Substitutions in a nanobody against Roseiflexus endonuclease V

The target, endonuclease V from Roseiflexus sp.: MDQSFDQPWPTSLAEARAIQQHIRTRIITHDAHGPIRTVAGVDTGYSGDSALAAVVVLAFPSLEVLDYAVARRQIDFPYVPGYLSFREAPAVLDALASLRIAPDLLICDGHGLAHPRRCGIASHLGVLTDLPSIGCAKSLLVGTHEPPPDVRGAWTPLHDQGEVVGAALRTRPGVRPVYVSIGHRVALETAIRFVMACVTRYRLPETTRAADALASHGRIPR

The starting nanobody: EVQLVESGGGLVQPGGSLTLSCAASGFTLSNYEMAWYRQAPGKKRELVAGITRRGNALYMDSVKGRFTISRDNAKNSVYLQMNSLRAEDTAVYYCATDKNPDGRISEGSEFLWGQGTLVTVSS

Here is the predicted structure of the unmutated complex.
């Protein structure tokens, strides 16, 4: 988990889209992971002209915090819908590289396959690191779905252009669903199971909650 | 009141040039990334160019090399220089920014939009 990330990032939309097309061809959409003993939440905050990435590693399934890292990178890619990963991935990769404990699985605040070019941040990071990865997003980016039943763990498929790209997942009764999608090396139903194993009494899984607290407020995980 | 006001649109012949301006009021532009979008009749609104707080620019494929986005933070303004205009550049052009530049940008972030300025490229 320690590649140098001096690789060039794109400076045009054409270059960015070519990278997304290449990444898309490398996504593994079936279970191809080893034992999962650690899971990392991944989130990014912003400070001035920089991205502040936070990664928090939890023991799985106990959810005990084992490690965390932050990294800061200047943002050199303007915001464009569908290209968010080019703003965030450099800092996230730096944070991942500085971890003492390598995660077996990433749960990213954002989408994987549920993306216009099937290359959301979770898939982008998953392929670059070759780690199993899952997108767990707070809001819908693409596609449509029926509302999931108001029962813990109920879900409905998310359809985009005739393809199932994810799921609308009811993590607990009375909350808005979260949107789960394959990142890399994890089938959709397996991804849902991993997300639910990280949910406690809140809408969002503990991975997302811990990473957000660190990225947004500097709150050291305990 | 917080707003963005575009100006500089008009009728121009193919191959001609225009400079669009976007003035920000009620907030300090230097704290924001800025973008130009356009919407042709019957089409979805699409990104034309974006510029980071530090001035790094990014362009849609069809305008790269012809259009230049720039910012002048002292004048609280952003510009789009459009050269070698083509009929397909005809659209209403909008200046935009994310209302929450220090929060996590999601694909559903709310933008502050200007009213638009019409550019017509016709012989």
């Amino acid at each position: 988990m320690d590649q140098s990330f001096d690789q060039p990032w794109p400076t045009s939309l054409a270059e960015a889209r070519a990278i997304q097309q290449h990444i898309r061809t490398r996504i593994i959409t079936h279970d191809a992971h080893g034992p999962i003993r650690t899971v990392a939440g991944v989130d990014t905050g912003y400070s001035g002209d920089s991205a502040l990435a936070a990664v928090v590693v939890l023991a799985f399934p106990s959810l005990e915090v084992l490690d965390y890292a932050v990294a800061r990178r200047q943002i050199d890619f303007p915001y464009v819908p569908g290209y968010l990963s080019f703003r965030e991935a450099p800092a996230v990769l730096d944070a991942l590289a500085s971890l003492r404990i390598a995660p077996d699985l990433l749960i990213c605040d954002g989408h994987g396959l549920a993306h216009p070019r099937r290359c959301g941040i979770a898939s982008h990071l998953g392929v670059l690191t070759d780690l199993p990865s899952i997108g767990c997003a707070k809001s819908l980016l693409v596609g449509t779905h029926e509302p999931p039943p108001d029962v813990r763990g109920a879900w409905t498929p998310l359809h985009d252009q005739g393809e199932v790209v994810g799921a609308a997942l009811r993590t607990r009764p009375g909350v808005r669903p979260v949107y789960v999608s394959i990142g890399h090396r994890v089938a959709l139903e397996t991804a849902i199971r991993f997300v639910m194993a990280c949910v406690t009494r809140y809408r969002l899984p503990e991975t997302t909650r811990a990473a957000d607290a660190l990225a947004s407020h500097g709150r050291i995980p305990r | 009141e917080v707003q963005l006001v575009e100006s500089g649109g008009g009728l121009v012949q193919p191959g001609g040039s225009l400079t669009l301006s976007c003035a920000a009021s009620g907030f300090t532009l230097s704290n924001y990334e800025m973008a130009w979008y356009r919407q042709a009749p019957g089409k979805k609104r699409e990104l034309v160019a974006g510029i980071t707080r530090r001035g790094n620019a990014l362009y849609m494929d069809s305008v790269k090399g012809r259009f230049t986005i720039s910012r002048d933070n002292a004048k609280n303004s952003v510009y789009l220089q459009m050269n070698s205009l083509r009929a397909e550049d005809t659209a209403v052009y909008y200046c935009a920014t994310d209302k929450n530049p220090d929060g996590r940008i999601s694909e559903g972030s709310e933008f502050l939009w200007g009213q638009g300025t019409l550019v017509t490229v016709s012989s």

The site centers on a target loop running from Ile75 to Tyr83. The binder's CDR2 lies against its Asp76, Phe77 and Pro78, while CDR3 gathers around its Tyr79 and reaches the target's acidic Asp43 and Asp109. All structures and outcomes here are computed predictions, plausible but never measured.

Each round alters the reference, the best design so far. Substituted residues are the binder's, and the residues they touch are the target's. Numbering is sequential along each chain and follows no antibody scheme.

Round 1 changes glutamate 107 to leucine. Glu107 rests on target Pro81 and Leu141 and hydrogen-bonds to the Gly82 backbone. The substitution makes predicted binding weaker and is dropped. The variant cannot be placed reliably, though leucine's inability to form that hydrogen bond may matter.

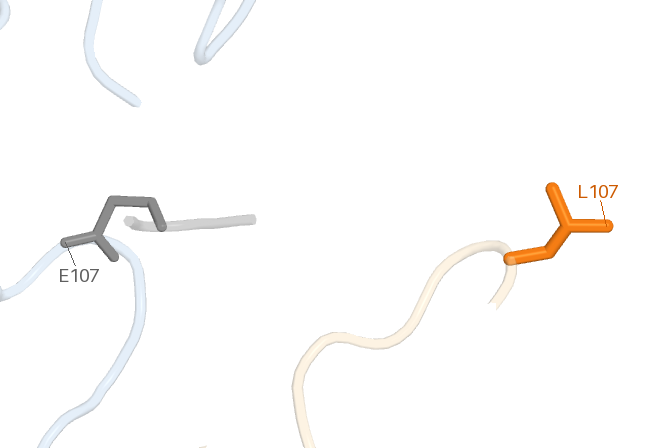
Glutamate 107 (gray) to leucine (orange), with the old binder overlaid on the new pose and no target residue (blue elsewhere) near enough to draw. In every panel, a dashed line is a polar contact in that particular model; some don't hold up in repeat predictions, and the text doesn't count them.

Round 2 changes isoleucine 51 to phenylalanine, arginine 53 to tyrosine and glutamate 107 to methionine. Ile51 grazes target Pro78, Arg53 contacts Gly48 and Asp49, and Glu107 sits as before. Once these are introduced, the predicted interaction stays about as strong, and the reference stands. The binder adopts a different pose, with Phe51 bonding through its backbone to target Tyr79 and Tyr53 against Leu84, Gly110, His111 and Leu141. The tie therefore says little about any one substitution.

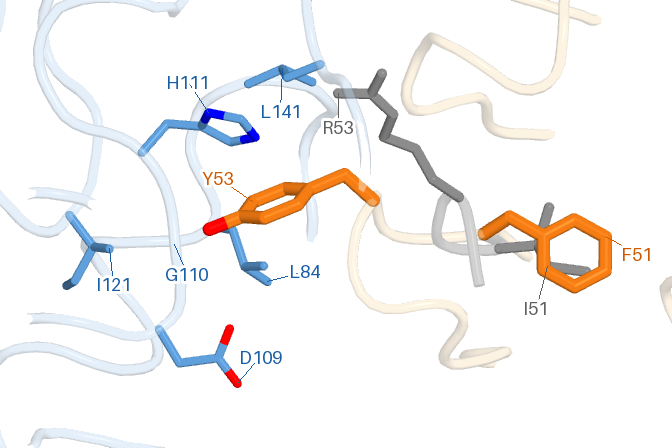
Arginine 53 to tyrosine and isoleucine 51 to phenylalanine, overlaid on the new pose, with target Leu84, His111 and Leu141.

Round 3 changes asparagine 56 to lysine and isoleucine 105 to leucine. Asn56 hydrogen-bonds to target Asp76, and Ile105 touches Tyr79 and Leu84. Against the reference, the pair likely ties on binding and is set aside. Lys56 leans on Asp76 and Leu105 keeps only Tyr79, losses that new contacts elsewhere may offset.

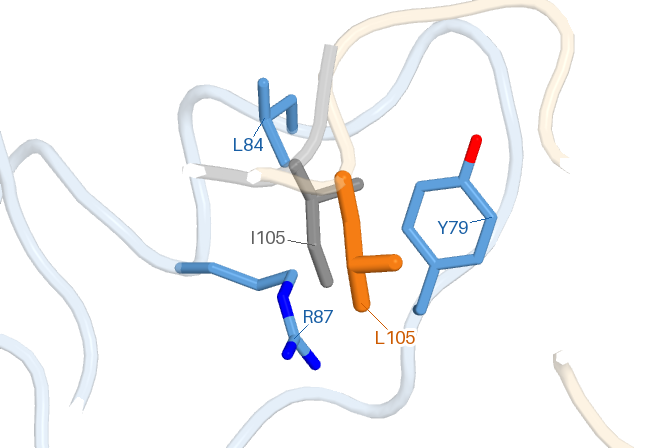
Isoleucine 105 to leucine, with target Tyr79, Leu84 and Arg87.

Round 4 changes aspartate 102 to asparagine in CDR3, where Asp102 brushes target Tyr46. The predicted effect is favorable, and this becomes the reference. Asn102 hydrogen-bonds to the target's Gly48 backbone. An amide can donate a hydrogen bond where a carboxylate cannot, and shedding negative charge may also suit this acidic surface.

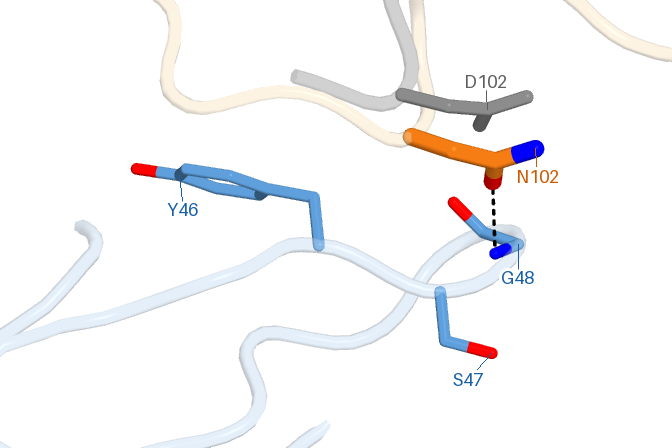
Aspartate 102 to asparagine, with target Tyr46, Ser47 and Gly48.

Round 5 changes glycine 103, also just within reach of target Tyr46, to isoleucine. What this does to predicted binding is strengthen it, so it is kept. Ile103 has no stable target contact to explain the gain, but it may stiffen the loop.

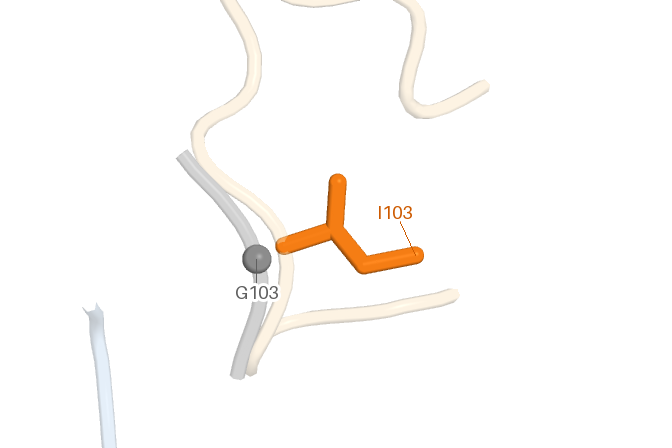
Glycine 103 to isoleucine, with no target residue near enough to draw.

Round 6 changes threonine 52 to alanine, arginine 54 to serine and glutamate 107 to aspartate. Thr52 touches target Asp76 and Pro78, and Arg54 bonds to Gln74 and Asp76. In this reference, Glu107 pairs with target Lys138 amid acidic residues. Predicted binding trails the reference by far, and the variant is dropped. Ala52 loses Pro78, Ser54 trades the Asp76 salt bridge for a hydrogen bond, and Asp107 keeps Lys138. Shorter side chains probably loosen the fit, though none can be blamed alone.

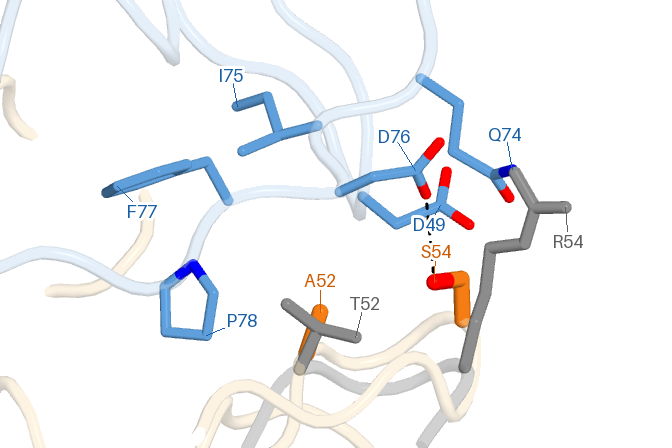
Arginine 54 to serine and threonine 52 to alanine, with target Gln74, Asp76 and Pro78.

Round 7 changes asparagine 56 to lysine, isoleucine 103 to glycine and glycine 108 to asparagine. Only Asn56 has a steady partner, hydrogen-bonding to the side chain and backbone of target Asp76. The set makes predicted binding far weaker and is discarded. Lys56 scarcely reaches Asp76, while Asn108 bonds to the target's Leu140 backbone. Undoing round 5 plausibly contributes to the loss.

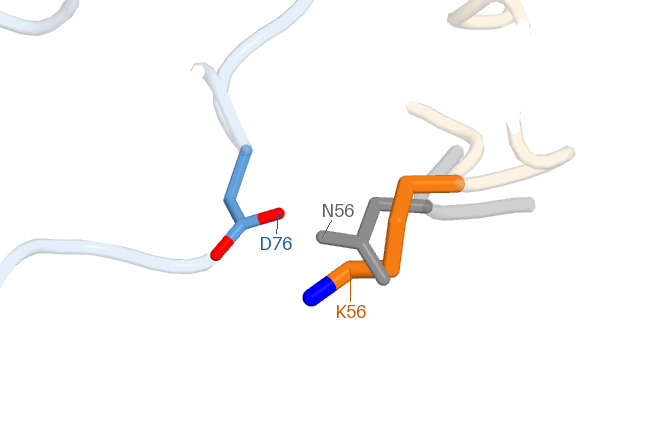
Asparagine 56 to lysine, with target Asp76.

Round 8 changes aspartate 98 to valine, isoleucine 105 to leucine and glycine 108 to asparagine. Ile105 touches target Tyr79, and the others lack steady contacts. Once these are introduced, the modelled interaction strengthens, and all three carry forward. Val98 meets Tyr79, Leu105 spans Tyr46 and Tyr79, and Asn108 skims Tyr79 and Leu140. More nonpolar cover for the target's tyrosine rings may explain the joint gain.

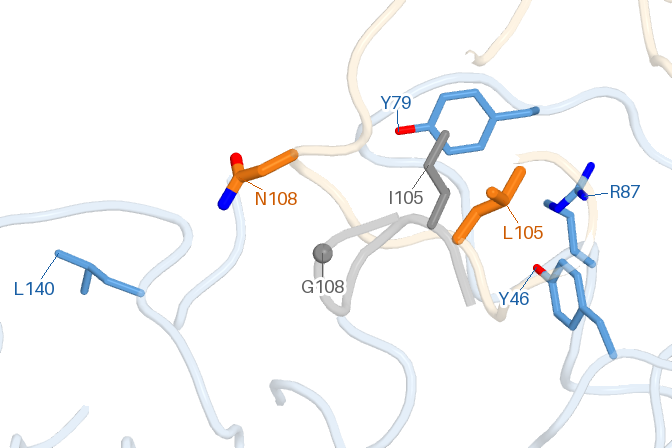
Isoleucine 105 to leucine and glycine 108 to asparagine, with target Tyr46, Tyr79 and Leu140.

Round 9 changes isoleucine 103 to methionine, arginine 104 to serine and leucine 105 to arginine. Ile103 grazes target Tyr46, Arg104 forms salt bridges with Asp43, Glu88 and Asp109, and Leu105 spans the two tyrosines. The variant likely ties on binding and is not kept. Met103 has no steady partner, Ser104 contacts target Tyr79 and Arg87, and Arg105 pairs with Asp43 and Asp212. One arginine may be standing in for the other.

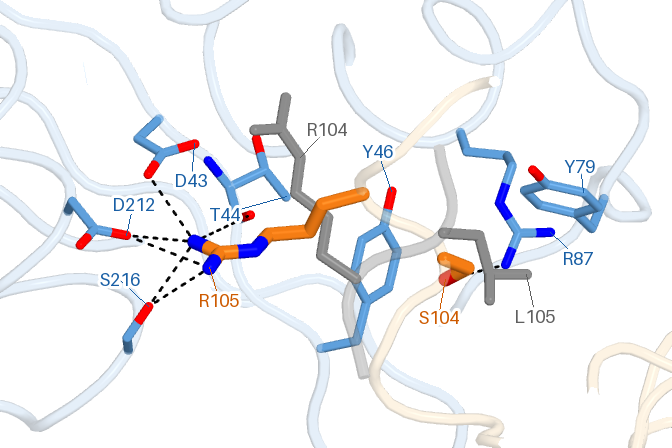
Leucine 105 to arginine and arginine 104 to serine, with target Asp43, Tyr79, Arg87 and Asp212.

Round 10 changes asparagine 56, hydrogen-bonded to target Asp76, to valine, and isoleucine 103, at the edge of Tyr46, to tyrosine. The predicted effect is negligible, and the reference stays. Val56 rests on Asp76 and Tyr103 only brushes Tyr46, so the larger ring apparently finds little extra surface.

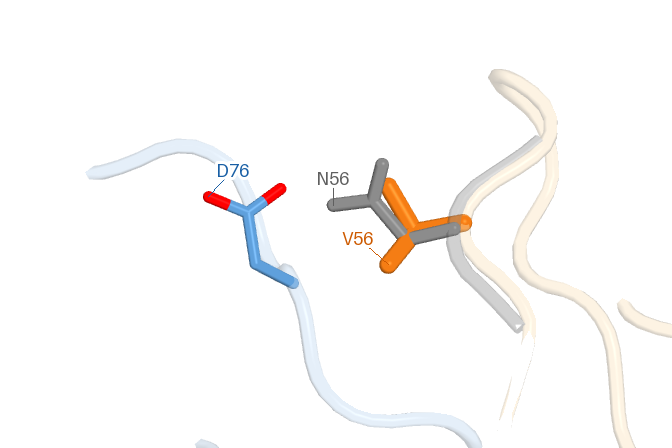
Asparagine 56 to valine, with target Asp76.

Round 11 changes arginine 104, the partner of target Asp43, Glu88 and Asp109, to tyrosine. This leaves predicted binding about as it is, and the arginine stays. Tyr104 lies against target Tyr46, with the salt bridges gone. Those bridges may do little more than repay the cost of stripping water from the charges.

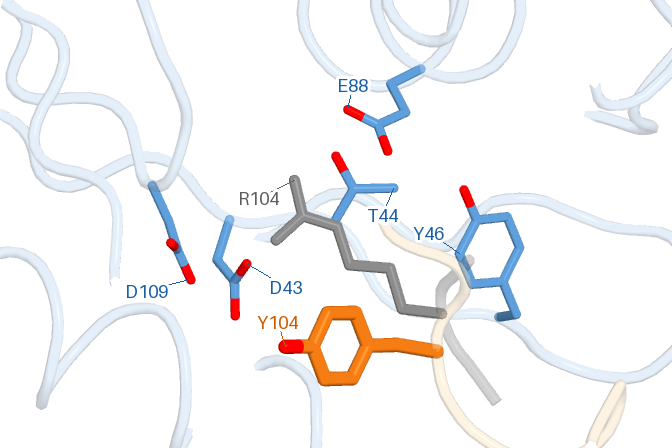
Arginine 104 to tyrosine, with target Asp43, Tyr46, Glu88 and Asp109.

Round 12 changes leucine 105 to methionine and serine 109 to tryptophan. Leu105 contacts target Tyr46 and Tyr79, and Ser109 just reaches Tyr79. Predicted binding trails the reference, so neither is kept. Met105 leaves Tyr46 for target Val80, Leu84 and Arg87, and Trp109 covers Tyr79 and Pro81. Binder Ser106 and Glu107 lose their hydrogen bonds to Tyr79 and Gly82, suggesting that added bulk displaces CDR3.

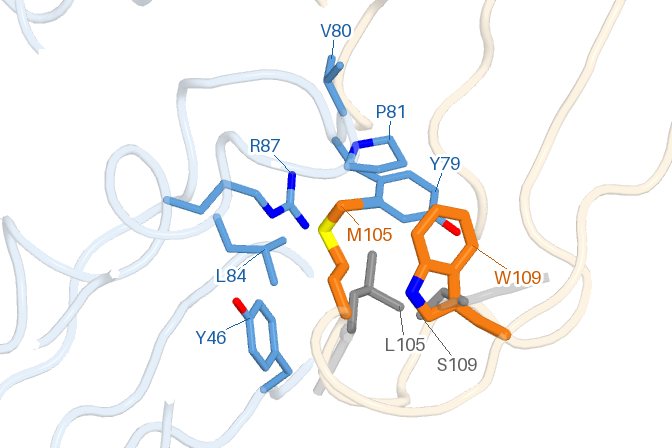
Leucine 105 to methionine and serine 109 to tryptophan, with target Tyr46, Tyr79, Pro81 and Leu84.

Round 13 changes leucine 105, again on the two target tyrosines, to proline. This makes predicted binding little different, and leucine remains. Pro105 holds both rings and adds target Leu84, perhaps balancing contacts lost by binder Val98 and Glu107.

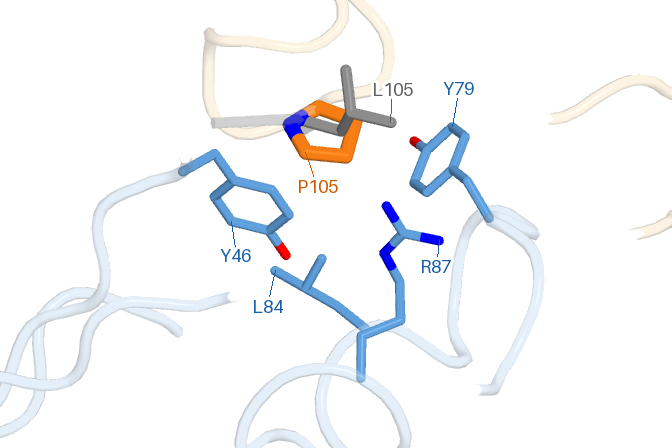
Leucine 105 to proline, with target Tyr46, Tyr79 and Leu84.

Round 14 changes glutamate 33 to tryptophan, arginine 54 to glutamate and serine 109 to valine. In CDR1, Glu33 pairs with target Arg87 and bonds to the Tyr79 backbone. Arg54 touches target Asp49 and Gln74, and Ser109 grazes Tyr79. Once these are introduced, the predicted interaction weakens greatly, and they are dropped. No reliable pose emerges, but losing the Arg87 salt bridge and placing an acid near Asp49 are both plausible causes.

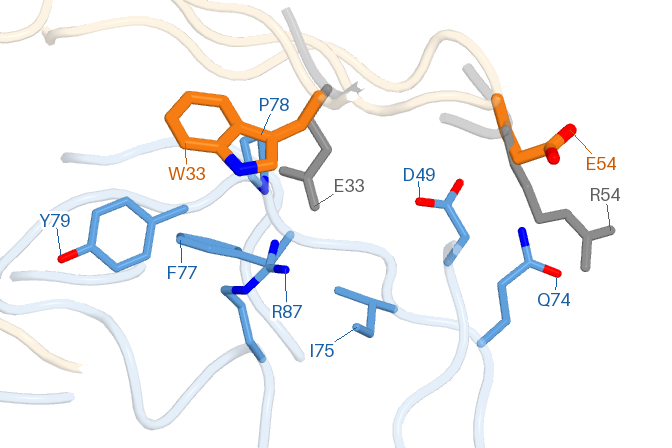
Glutamate 33 to tryptophan and arginine 54 to glutamate, with target Asp49, Gln74, Tyr79 and Arg87.

Round 15 changes leucine 105 to glutamate and serine 106 to valine. Leu105 lies on the target tyrosines, and Ser106 bonds through its backbone to Tyr79. Against the reference, the pair likely ties on binding and is set aside. Glu105 bonds to target Ser139 but approaches the like-charged Asp109. Val106 keeps the backbone bond and adds packing against Tyr79, which may compensate.

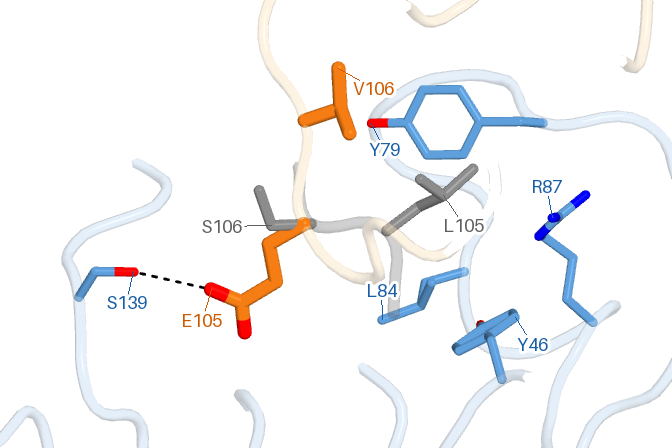
Leucine 105 to glutamate and serine 106 to valine, with target Tyr46, Tyr79 and Ser139.

Round 16 changes serine 109, on the fringe of target Tyr79, to valine alone. The predicted effect is neutral, and serine stays. Val109 settles against Tyr79 while binder Phe111 loses target Pro81, possibly an even trade. This points to the other two substitutions as the trouble in round 14.

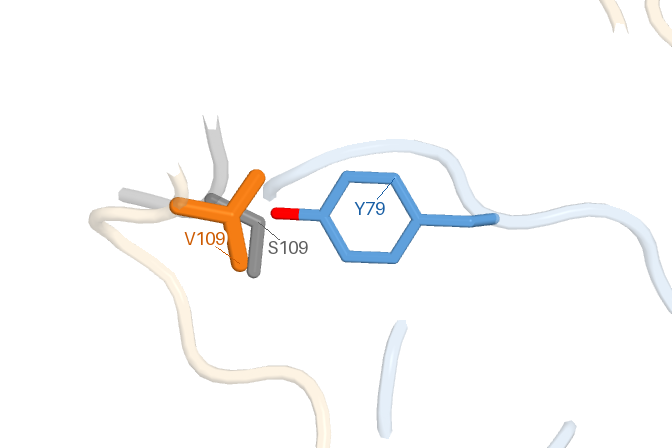
Serine 109 to valine, with target Tyr79.

Round 17 changes asparagine 56 to lysine and serine 106 to aspartate. The old residues hydrogen-bond to target Asp76 and Tyr79, respectively. What the pair does to predicted binding is strengthen it slightly, giving a new reference. Lys56 lies against Asp76, Asp106 preserves the backbone bond, and binder Glu107 gains target Pro81. Lysine may suit its acidic neighbor, but earlier variants carrying it showed no gain, so it cannot take sole credit.

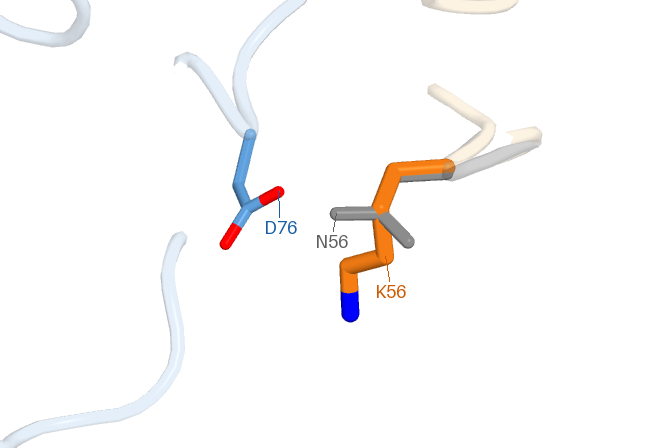
Asparagine 56 to lysine, with target Asp76.

Round 18 changes arginine 54 to lysine. Arg54 touches target Asp49, hydrogen-bonds to Gln74 and forms a salt bridge with Asp76. Predicted binding resembles that of the reference, which is retained. Lys54 pairs with Asp49 instead, suggesting that either long, positive side chain serves.

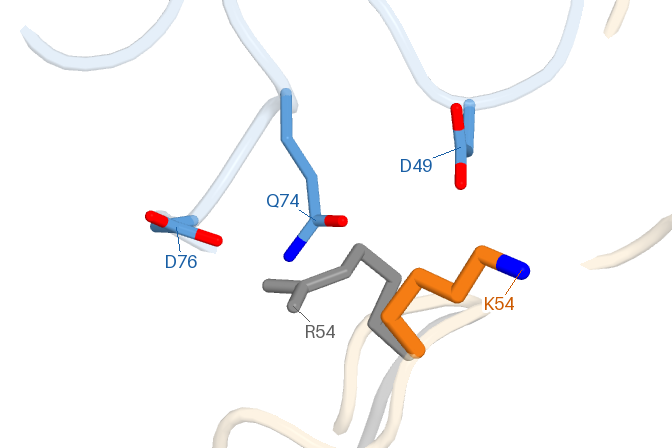
Arginine 54 to lysine, with target Asp49, Gln74 and Asp76.

Round 19 changes proline 101, in marginal contact with target Tyr46, to phenylalanine. The substitution makes predicted binding essentially no different and is not kept. Phe101 finds no lasting partner, so its ring probably adds nothing.

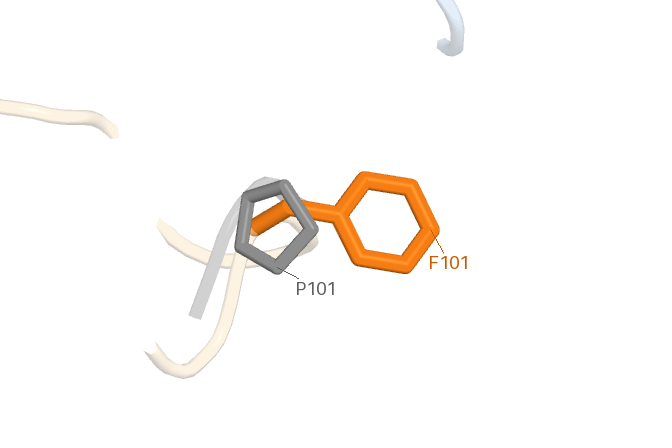
Proline 101 to phenylalanine, with no target residue near enough to draw.

The best design overall is the round 17 variant: EVQLVESGGGLVQPGGSLTLSCAASGFTLSNYEMAWYRQAPGKKRELVAGITRRGKALYMDSVKGRFTISRDNAKNSVYLQMNSLRAEDTAVYYCATVKNPNIRLDENSEFLWGQGTLVTVSS

It differs from the start by Lys56, Val98, Asn102, Ile103, Leu105, Asp106 and Asn108. It is predicted to bind far better, through a confidently modelled interface.

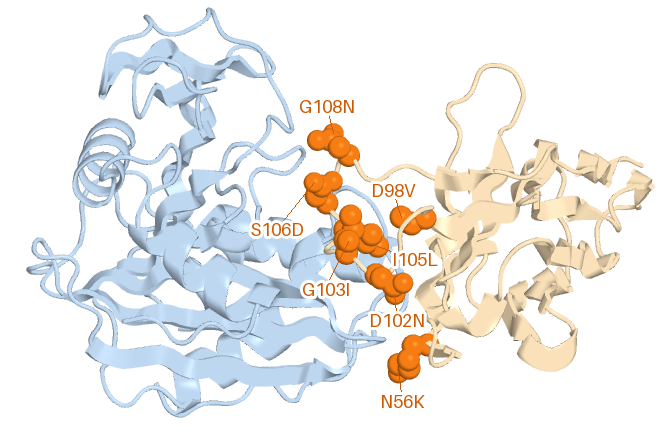
The whole final complex, with the target pale blue, the binder pale orange and side chains that differ from the start as orange spheres.

The predictions favor a binder that surrounds target Tyr79 with nonpolar side chains, here Val98, Leu105 and Phe111, while keeping the backbone hydrogen bond from position 106. They favor asparagine over aspartate at binder position 102 and isoleucine over glycine at 103, although neither holds a steady contact in the final complex. Positions 104 and 105 are more tolerant than their contacts suggest, accepting tyrosine and proline, respectively.

In CDR2, the favored designs keep Thr52 and the untested Leu58 against target Phe77 and Pro78, with arginine or lysine at position 54 facing the target's aspartates. They also keep binder Glu33 on target Arg87 and binder Glu107 on the Gly82 backbone. The predictions argue against leucine at binder position 107 and, on the evidence of combined substitutions only, against a short or acidic residue at 54 and tryptophan at 33 or 109.